Target, a bacterial four-helix bundle protein: MTGSFISPHGGYHTLLSYQKAQIVYDATVYFCNRFYLKPDRTIDRMVQAARLGMQNIVEGSQAPGASKETEIRLTSVARASLEELLEDYRDFLRGQGLQEWPQGHPYTKRMRELNGQPGADYETFRKGIEHADPEVSANVVIWLVKVTTFLLDTQLQQLEQTYLKDGGLRERMYNARLAEHSKPKNGI

Starting design, a 66-residue minibinder: MLEELRQIVKDFDADDPTDEGLRKVTEYFIAMPNDPEGENDDEKESIELLISLVLQFPDLIYDFIH

Here is the predicted structure of the unmutated complex.
């Protein structure tokens, strides 16, 4: 891993957000199967929101030739899906008379330490995600949703800055093709 | 990348993060290229430390924004 946090290919911000979104999706599947009694339509909504959050990150950033506008739009949909998921976890806590942990909570501080470690993945958070106490599990996943949403926000801001400065990758490729096609006769 | 990145990382106190420190780290992270290339071991190490800092504190920034 040394230097493996450095993106292997031009998708560093997306790599981070996608990795966290995968954890959120897996955690949400686990949470719903464990803490909701079936049937409950909330299960389908939560799992779908987590899935769309994860999938739209990939669709927006890894498709060859995707326009910058399309990437921004799909990334925004992913963010919105995760904001909806966050509210679903908050609704669970409220419906159970449980509390969302404040920023200074010792377990919140522990999760910050864990997430700062190289290669943090589902296993890193498993003890919290799969905790028998649903307050613990929900708060761990809420924290991970906040992380993922923050990363998507920074990714959107980065995409917007790049789009404004460079006109976007697709536009640069189109302009390169026009220059090739319109080559001056004297080789300029 | 330079001296500014090194200074931001050096000034950041992970044990007692301030709003200004969080803002500087976040702004640098947003401005950093999608494929950041360290020219030498010191630059690569500074980039890795910035990433670790960003991954530790996004919940604080999320709550500040929201």
């Amino acid at each position: 891993m040394t230097g493996s946090f450095i993106s292997p290919h031009g998708g560093y911000h997306t790599l981070l957000s996608y990795q966290k979104a995968q954890i959120v999706y897996d955690a949400t599947v686990y949470f719903c199967n464990r803490f909701y009694l079936k049937p409950d339509r909330t299960i389908d909504r939560m799992v779908q929101a987590a899935r769309l959050g994860m999938q739209n990150i990939v669709e927006g950033s890894q498709a060859p030739g995707a326009s910058k506008e399309t990437e921004i739009r799909l990334t925004s949909v992913a963010r919105a899906s995760l904001e909806e998921l966050l509210e679903d976890y908050r609704d669970f806590l409220r419906g159970q008379g449980l509390q969302e942990w404040p920023q200074g909570h010792p377990y919140t501080k522990r999760m910050r330490e864990l997430n700062g470690q190289p290669g943090a993945d589902y296993e890193t958070f498993r003890k919290g995600i799969e905790h028998a106490d649903p307050e613990v599990s929900a708060n761990v996943v809420i924290w991970l949703v906040k992380v993922t949403t923050f990363l998507l926000d920074t990714q959107l801001q980065q995409l917007e800055q790049t789009y404004l400065k460079d006109g976007g990758l697709r536009e640069r490729m189109y302009n390169a093709r026009l220059a090739e096609h319109s080559k001056p006769k004297n080789g300029i | 990348m330079l001296e500014e990145l090194r200074q931001i990382v050096k000034d950041f106190d992970a044990d007692d993060p301030t709003d200004e420190g969080l803002r500087k780290v976040t702004e640098y992270f947003i401005a950093m290229p999608n494929d950041p290339e360290g020219e030498n071991d010191d630059e690569k190490e500074s980039i890795e430390l910035l990433i670790s800092l960003v991954l530790q504190f996004p919940d604080l920034i999320y709550d500040f924004i929201h």

The binder's helix 2 and the following loop lie against target Y12, H13, T154 and Q158. Its helix 3 covers a hydrophobic patch around target V147, F150 and L151, bordered by the positively charged R112 and K146. All structures and outcomes here are computed, not measured, and may not reflect real binding.

## Round 1: I30S and H66Y

Binder I30, in helix 2, rests against target T154, Q157 and Q158, while the terminal H66 only grazes the target. Once I30S and H66Y are introduced, the predicted interaction is about the same, and the starting design stays. S30 gives up Q158 but hydrogen-bonds to Q157, which may compensate. Y66 finds no lasting contact.

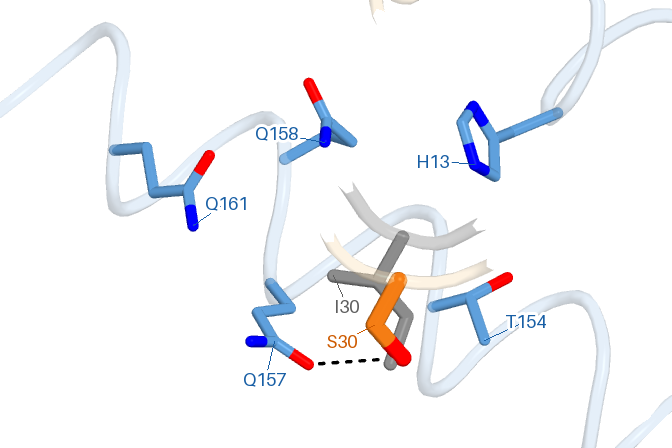
I30S near target T154, Q157 and Q158, with the old side chain gray, the new one orange and target residues blue. Dashes in these pictures mark polar contacts in a single prediction; the description keeps to bonds found in a majority of the models.

## Round 2: P17I and E48Q

Binder P17 is a loop residue with no stable target contact, and E48, in helix 3, touches target I6. With P17I and E48Q introduced, predicted affinity falls sharply, and both are dropped. The variant cannot be placed reliably on the target, so contacts offer no explanation.

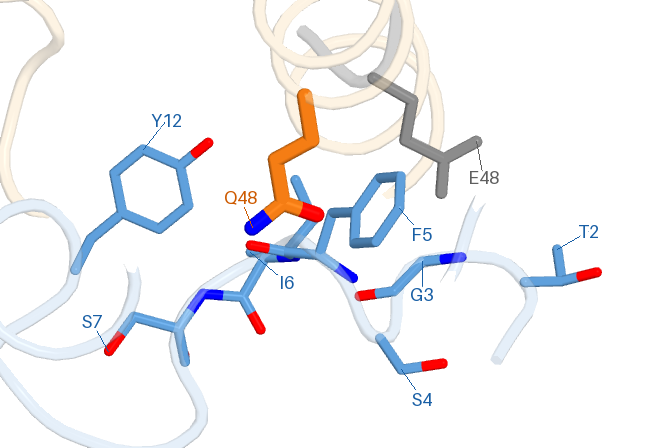
E48Q near target F5, I6 and Y12, with the variant overlaid on the earlier pose.

## Round 3: I30A and A31V

Binder I30 lies against target T154, Q157 and Q158, and its neighbor A31 brushes Q158. Our model suggests that I30A with A31V hardly affects recognition of the target, so neither is kept. A30 retains only Q157 and V31 remains marginal, suggesting that isoleucine's bulk is dispensable here.

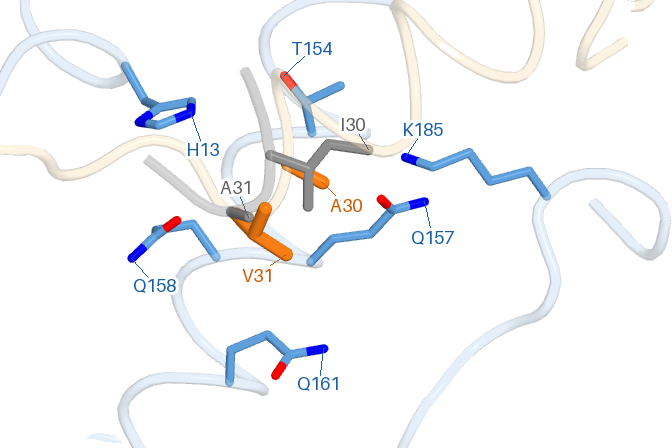
I30A and A31V beside target T154, Q157 and Q158.

## Round 4: Q56F and D59Y

In binder helix 3, Q56 touches target G116, while D59 forms a salt bridge with target R112 and a hydrogen bond to W143. Model output for Q56F with D59Y: greatly impaired binding, and the pair is discarded. No dependable pose emerges. Losing the negative charge opposite R112 is a plausible cause, though Q56F may contribute.

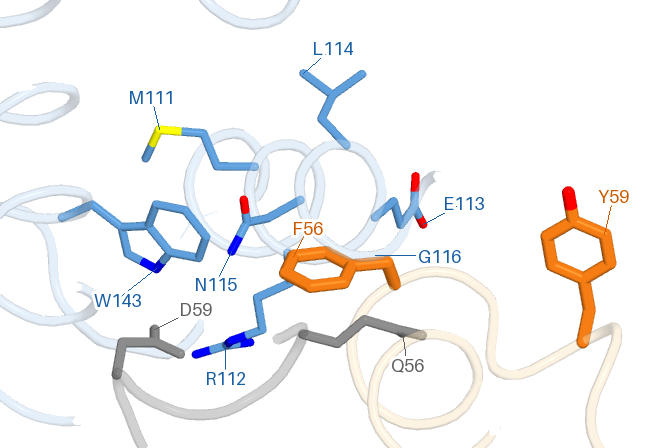
Q56F and D59Y near target R112, G116 and W143, overlaid on the earlier pose.

## Round 5: I30S and E48L

Binder I30 contacts target T154, Q157 and Q158, and E48 contacts target I6. Once I30S and E48L are introduced, the modelled interaction weakens greatly, leaving the starting design in place. The variant's position on the target is uncertain. Since I30S is tolerated in round 1, suspicion falls on E48L, especially as round 2 also removes this glutamate.

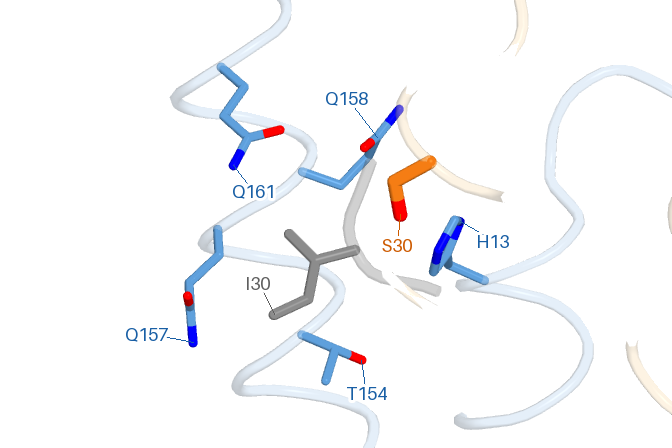
I30S near target T154, Q157 and Q158, overlaid on the earlier pose.

## Round 6: I47R and I61L

In binder helix 3, I47 sits against target I6 and I61 against target F150. With I47R and I61L introduced, predicted affinity rises substantially, making this the best design so far. R47 just reaches target Y12, and L61 stays on F150. Arginine may suit the interface edge, or leucine may fit the aromatic ring better, but the contacts do not explain so large a gain.

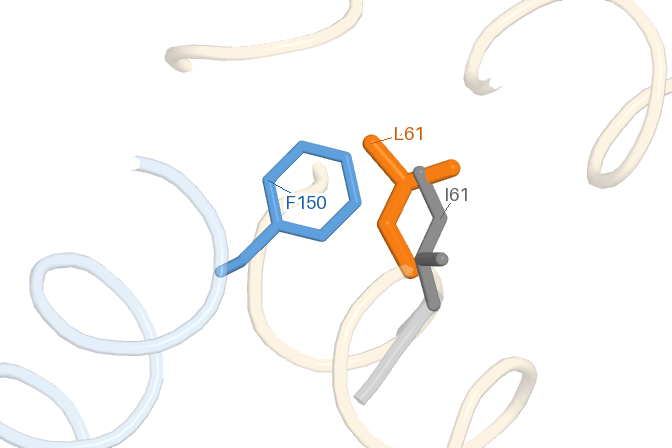
I61L beside target F150.

## Round 7: R47M and H66K

Binder R47 brushes target Y12, and H66 now hydrogen-bonds to target D153. Our model suggests that R47M with H66K severely hinders recognition, so the round 6 design stands. M47 settles against Y12, while K66 trades D153 for a backbone hydrogen bond to target Q157. Binder Y62 and D63 also lose hydrogen bonds to target E83 and Q103, so the binder's C-terminal end may be less well anchored.

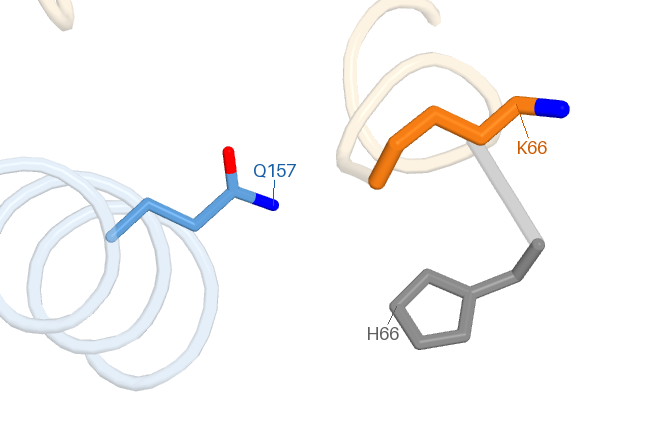
H66K near target Q157, with the old binder overlaid on the new pose.

## Round 8: I30R and L55R

Binder I30 meets target T154, Q157 and Q158, and L55, in helix 3, makes a backbone hydrogen bond to target N115. Model output for I30R with L55R: much poorer binding, and neither is retained. Both arginines keep the backbone hydrogen bonds, though R30 loses its packing against Q158. These small changes explain little, but a charge near the hydrophobic patch could be costly.

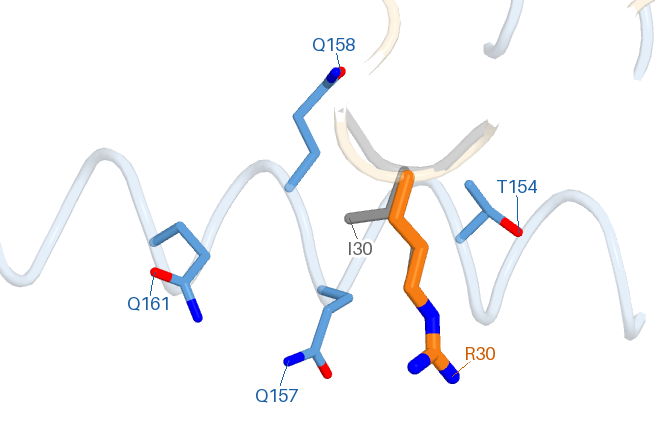
I30R beside target T154, Q157 and Q158.

## Round 9: I51V and L55G

Binder I51, in helix 3, has no persistent contact at this stage, and L55 holds target N115 through its backbone. Once I51V and L55G are introduced, the computed interaction persists essentially unaltered, as does the best design so far. V51 reaches target Y12, and G55 keeps the N115 bond, which needs no side chain and may explain the tolerance.

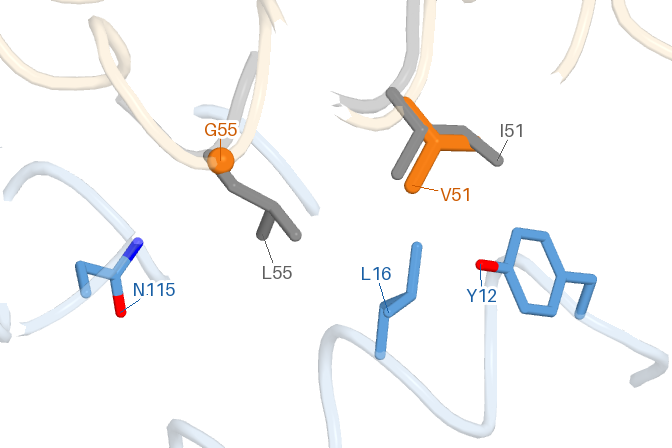
L55G and I51V with target Y12, L16 and N115.

## Round 10: D35T and Q56K

Binder D35, in the loop after helix 2, has no regular target partner, and Q56 skims target R112 and G116. With D35T and Q56K introduced, predicted affinity rises, and both carry forward. T35 lightly touches target Y12, and K56 is as peripheral as the glutamine, so the contacts leave the gain unexplained.

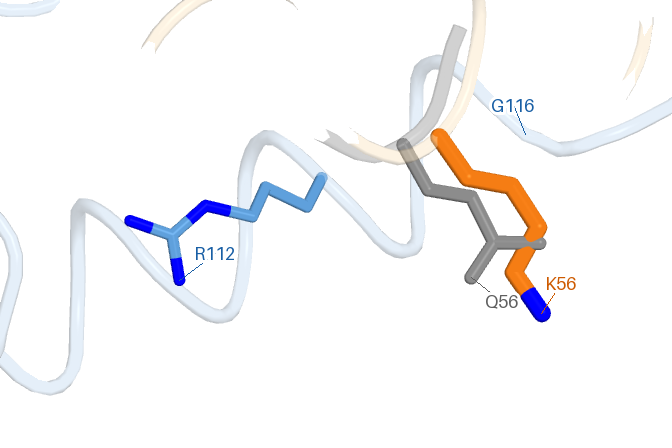
Q56K near target R112 and G116.

## Round 11: F29I and N34Q

Binder F29, in helix 2, nestles among target H13, L16, L151 and T154, while loop residue N34 hydrogen-bonds to target Y12, H13 and Q158. Our model suggests that F29I with N34Q strongly hinders recognition, and the pair is set aside. I29 gains target F150 but loses both leucines, and Q34 loses the hydrogen bonds to H13. Either the missing ring or the longer amide could be responsible.

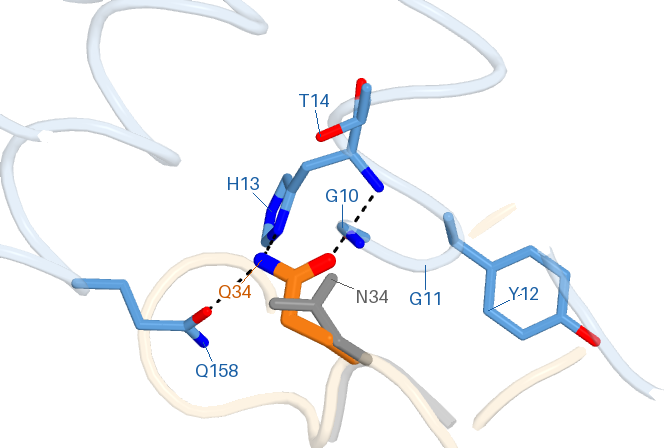
N34Q among target G11, Y12, H13 and Q158.

## Round 12: P36V and D63T

Binder loop residue P36 rests on target Y12, and D63, in helix 3, pairs with target K146 and hydrogen-bonds to Q103. Model output for P36V with D63T: impaired binding, so the round 10 design remains. V36 keeps Y12 and T63 keeps Q103, but neutral threonine cannot form the salt bridge. That loss, or the looser hold of binder N34 on target H13, may account for the decline.

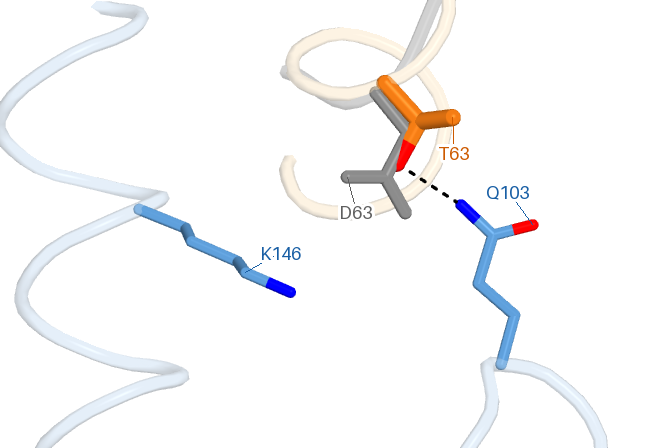
D63T beside target Q103 and K146.

## Round 13: N34S and R47L

Binder N34 engages target G11, Y12, H13 and Q158, and R47 now lies against Y12. Once N34S and R47L are introduced, the predicted interaction weakens, and both are left behind. L47 still touches Y12, but S34 loses G11 and H13. Serine is probably too short to span this site, although removing the arginine may matter too.

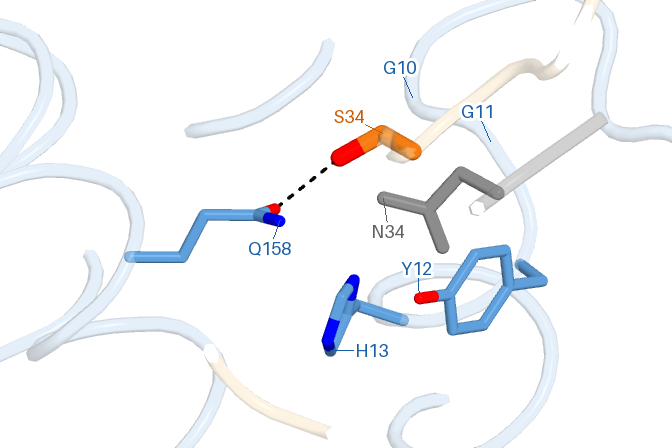
N34S among target G11, Y12, H13 and Q158.

## Round 14: S52Y and P58G

In binder helix 3, S52 currently lacks a consistent contact, and P58 presses against target W143 and V147. With S52Y and P58G introduced, modelled affinity rises, giving a new best design so far. Both new residues make only glancing contacts, but binder V54 gains target L151 and K56 forms a salt bridge with target E113. Removing proline may let the helix settle differently, though neither substitution is tested alone.

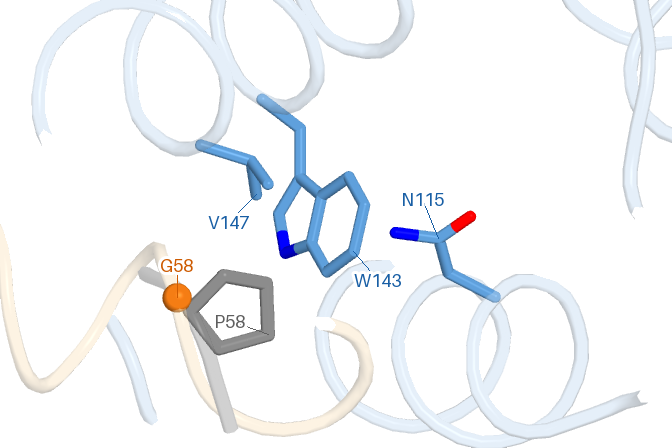
P58G near target N115, W143 and V147.

## Round 15: K44R and F57Y

Also in binder helix 3, K44 makes no sustained contact, and F57 leans on target R112. Our model suggests that K44R with F57Y leaves recognition much the same, and neither is adopted. R44 remains unengaged and Y57 stays on R112, presumably because the aromatic ring is preserved.

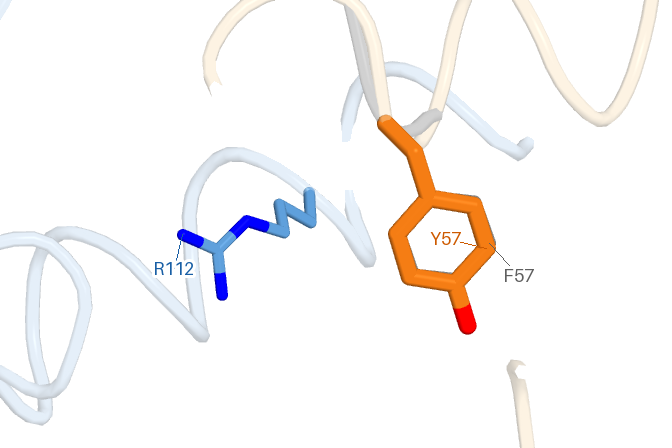
F57Y beside target R112.

## Round 16: P33M and D59W

Binder loop residue P33 grazes target Y12, and D59 bonds to target R112 and W143. Model output for P33M with D59W: severely impaired binding, so the pair is not kept. M33 reaches target H13 and Q158, and W59 spreads over a surface including target W101, Q103 and W143. This packing apparently cannot repay the lost salt bridge and the lost backbone hydrogen bonds of binder F29 and I30.

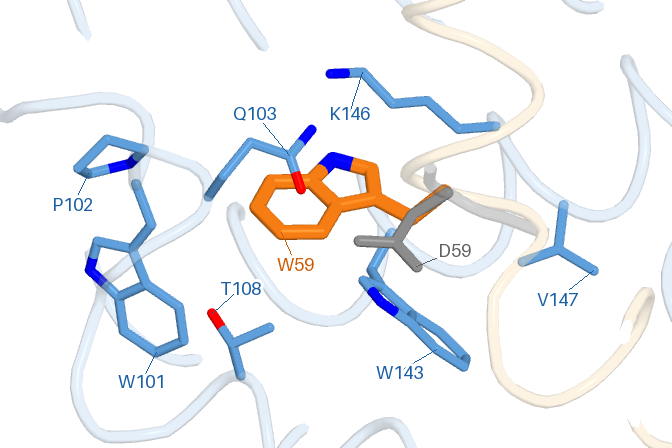
D59W among target W101, Q103, W143 and K146.

## What the target favors

The best design overall comes from round 14. It carries D35T, I47R, S52Y, Q56K, P58G and I61L, and is predicted to bind far better than the start, with a confidently modelled interface.

Final sequence: MLEELRQIVKDFDADDPTDEGLRKVTEYFIAMPNTPEGENDDEKESRELLIYLVLKFGDLLYDFIH

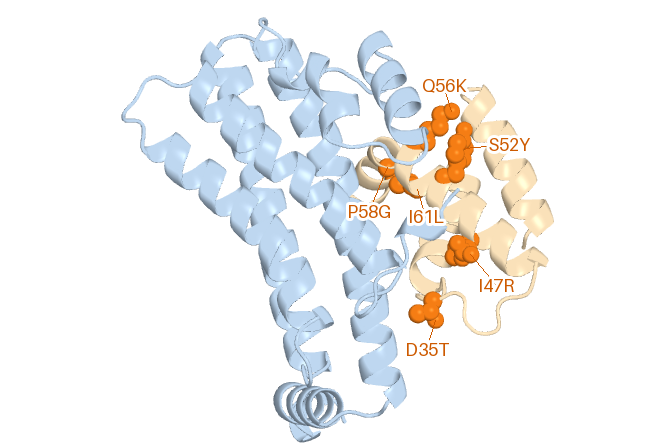
The final complex, with the target pale blue, the binder pale orange and side chains that differ from the start as orange spheres.

The predictions favor a hydrophobic center, with binder F29, V54 and L61 covering target L16, F150 and L151. Around it they favor matched polar groups on the binder: asparagine at 34 for target Y12, H13 and Q158, aspartates at 59 and 63 for R112 and K146, and lysine at 56 for E113. The best design also has R47 against target Y12, H66 bonded to target D153, and glycine in place of proline at 58. Because substitutions come in pairs, these individual preferences remain inferences.

Small residues appear tolerated at binder positions 30 and 55, as does either phenylalanine or tyrosine at 57. The predictions argue against aromatics at 59, arginines at both 30 and 55, a hydrophobic residue at 47, and replacing N34 or E48. Extra packing seems a poor trade for an established salt bridge or hydrogen-bond network.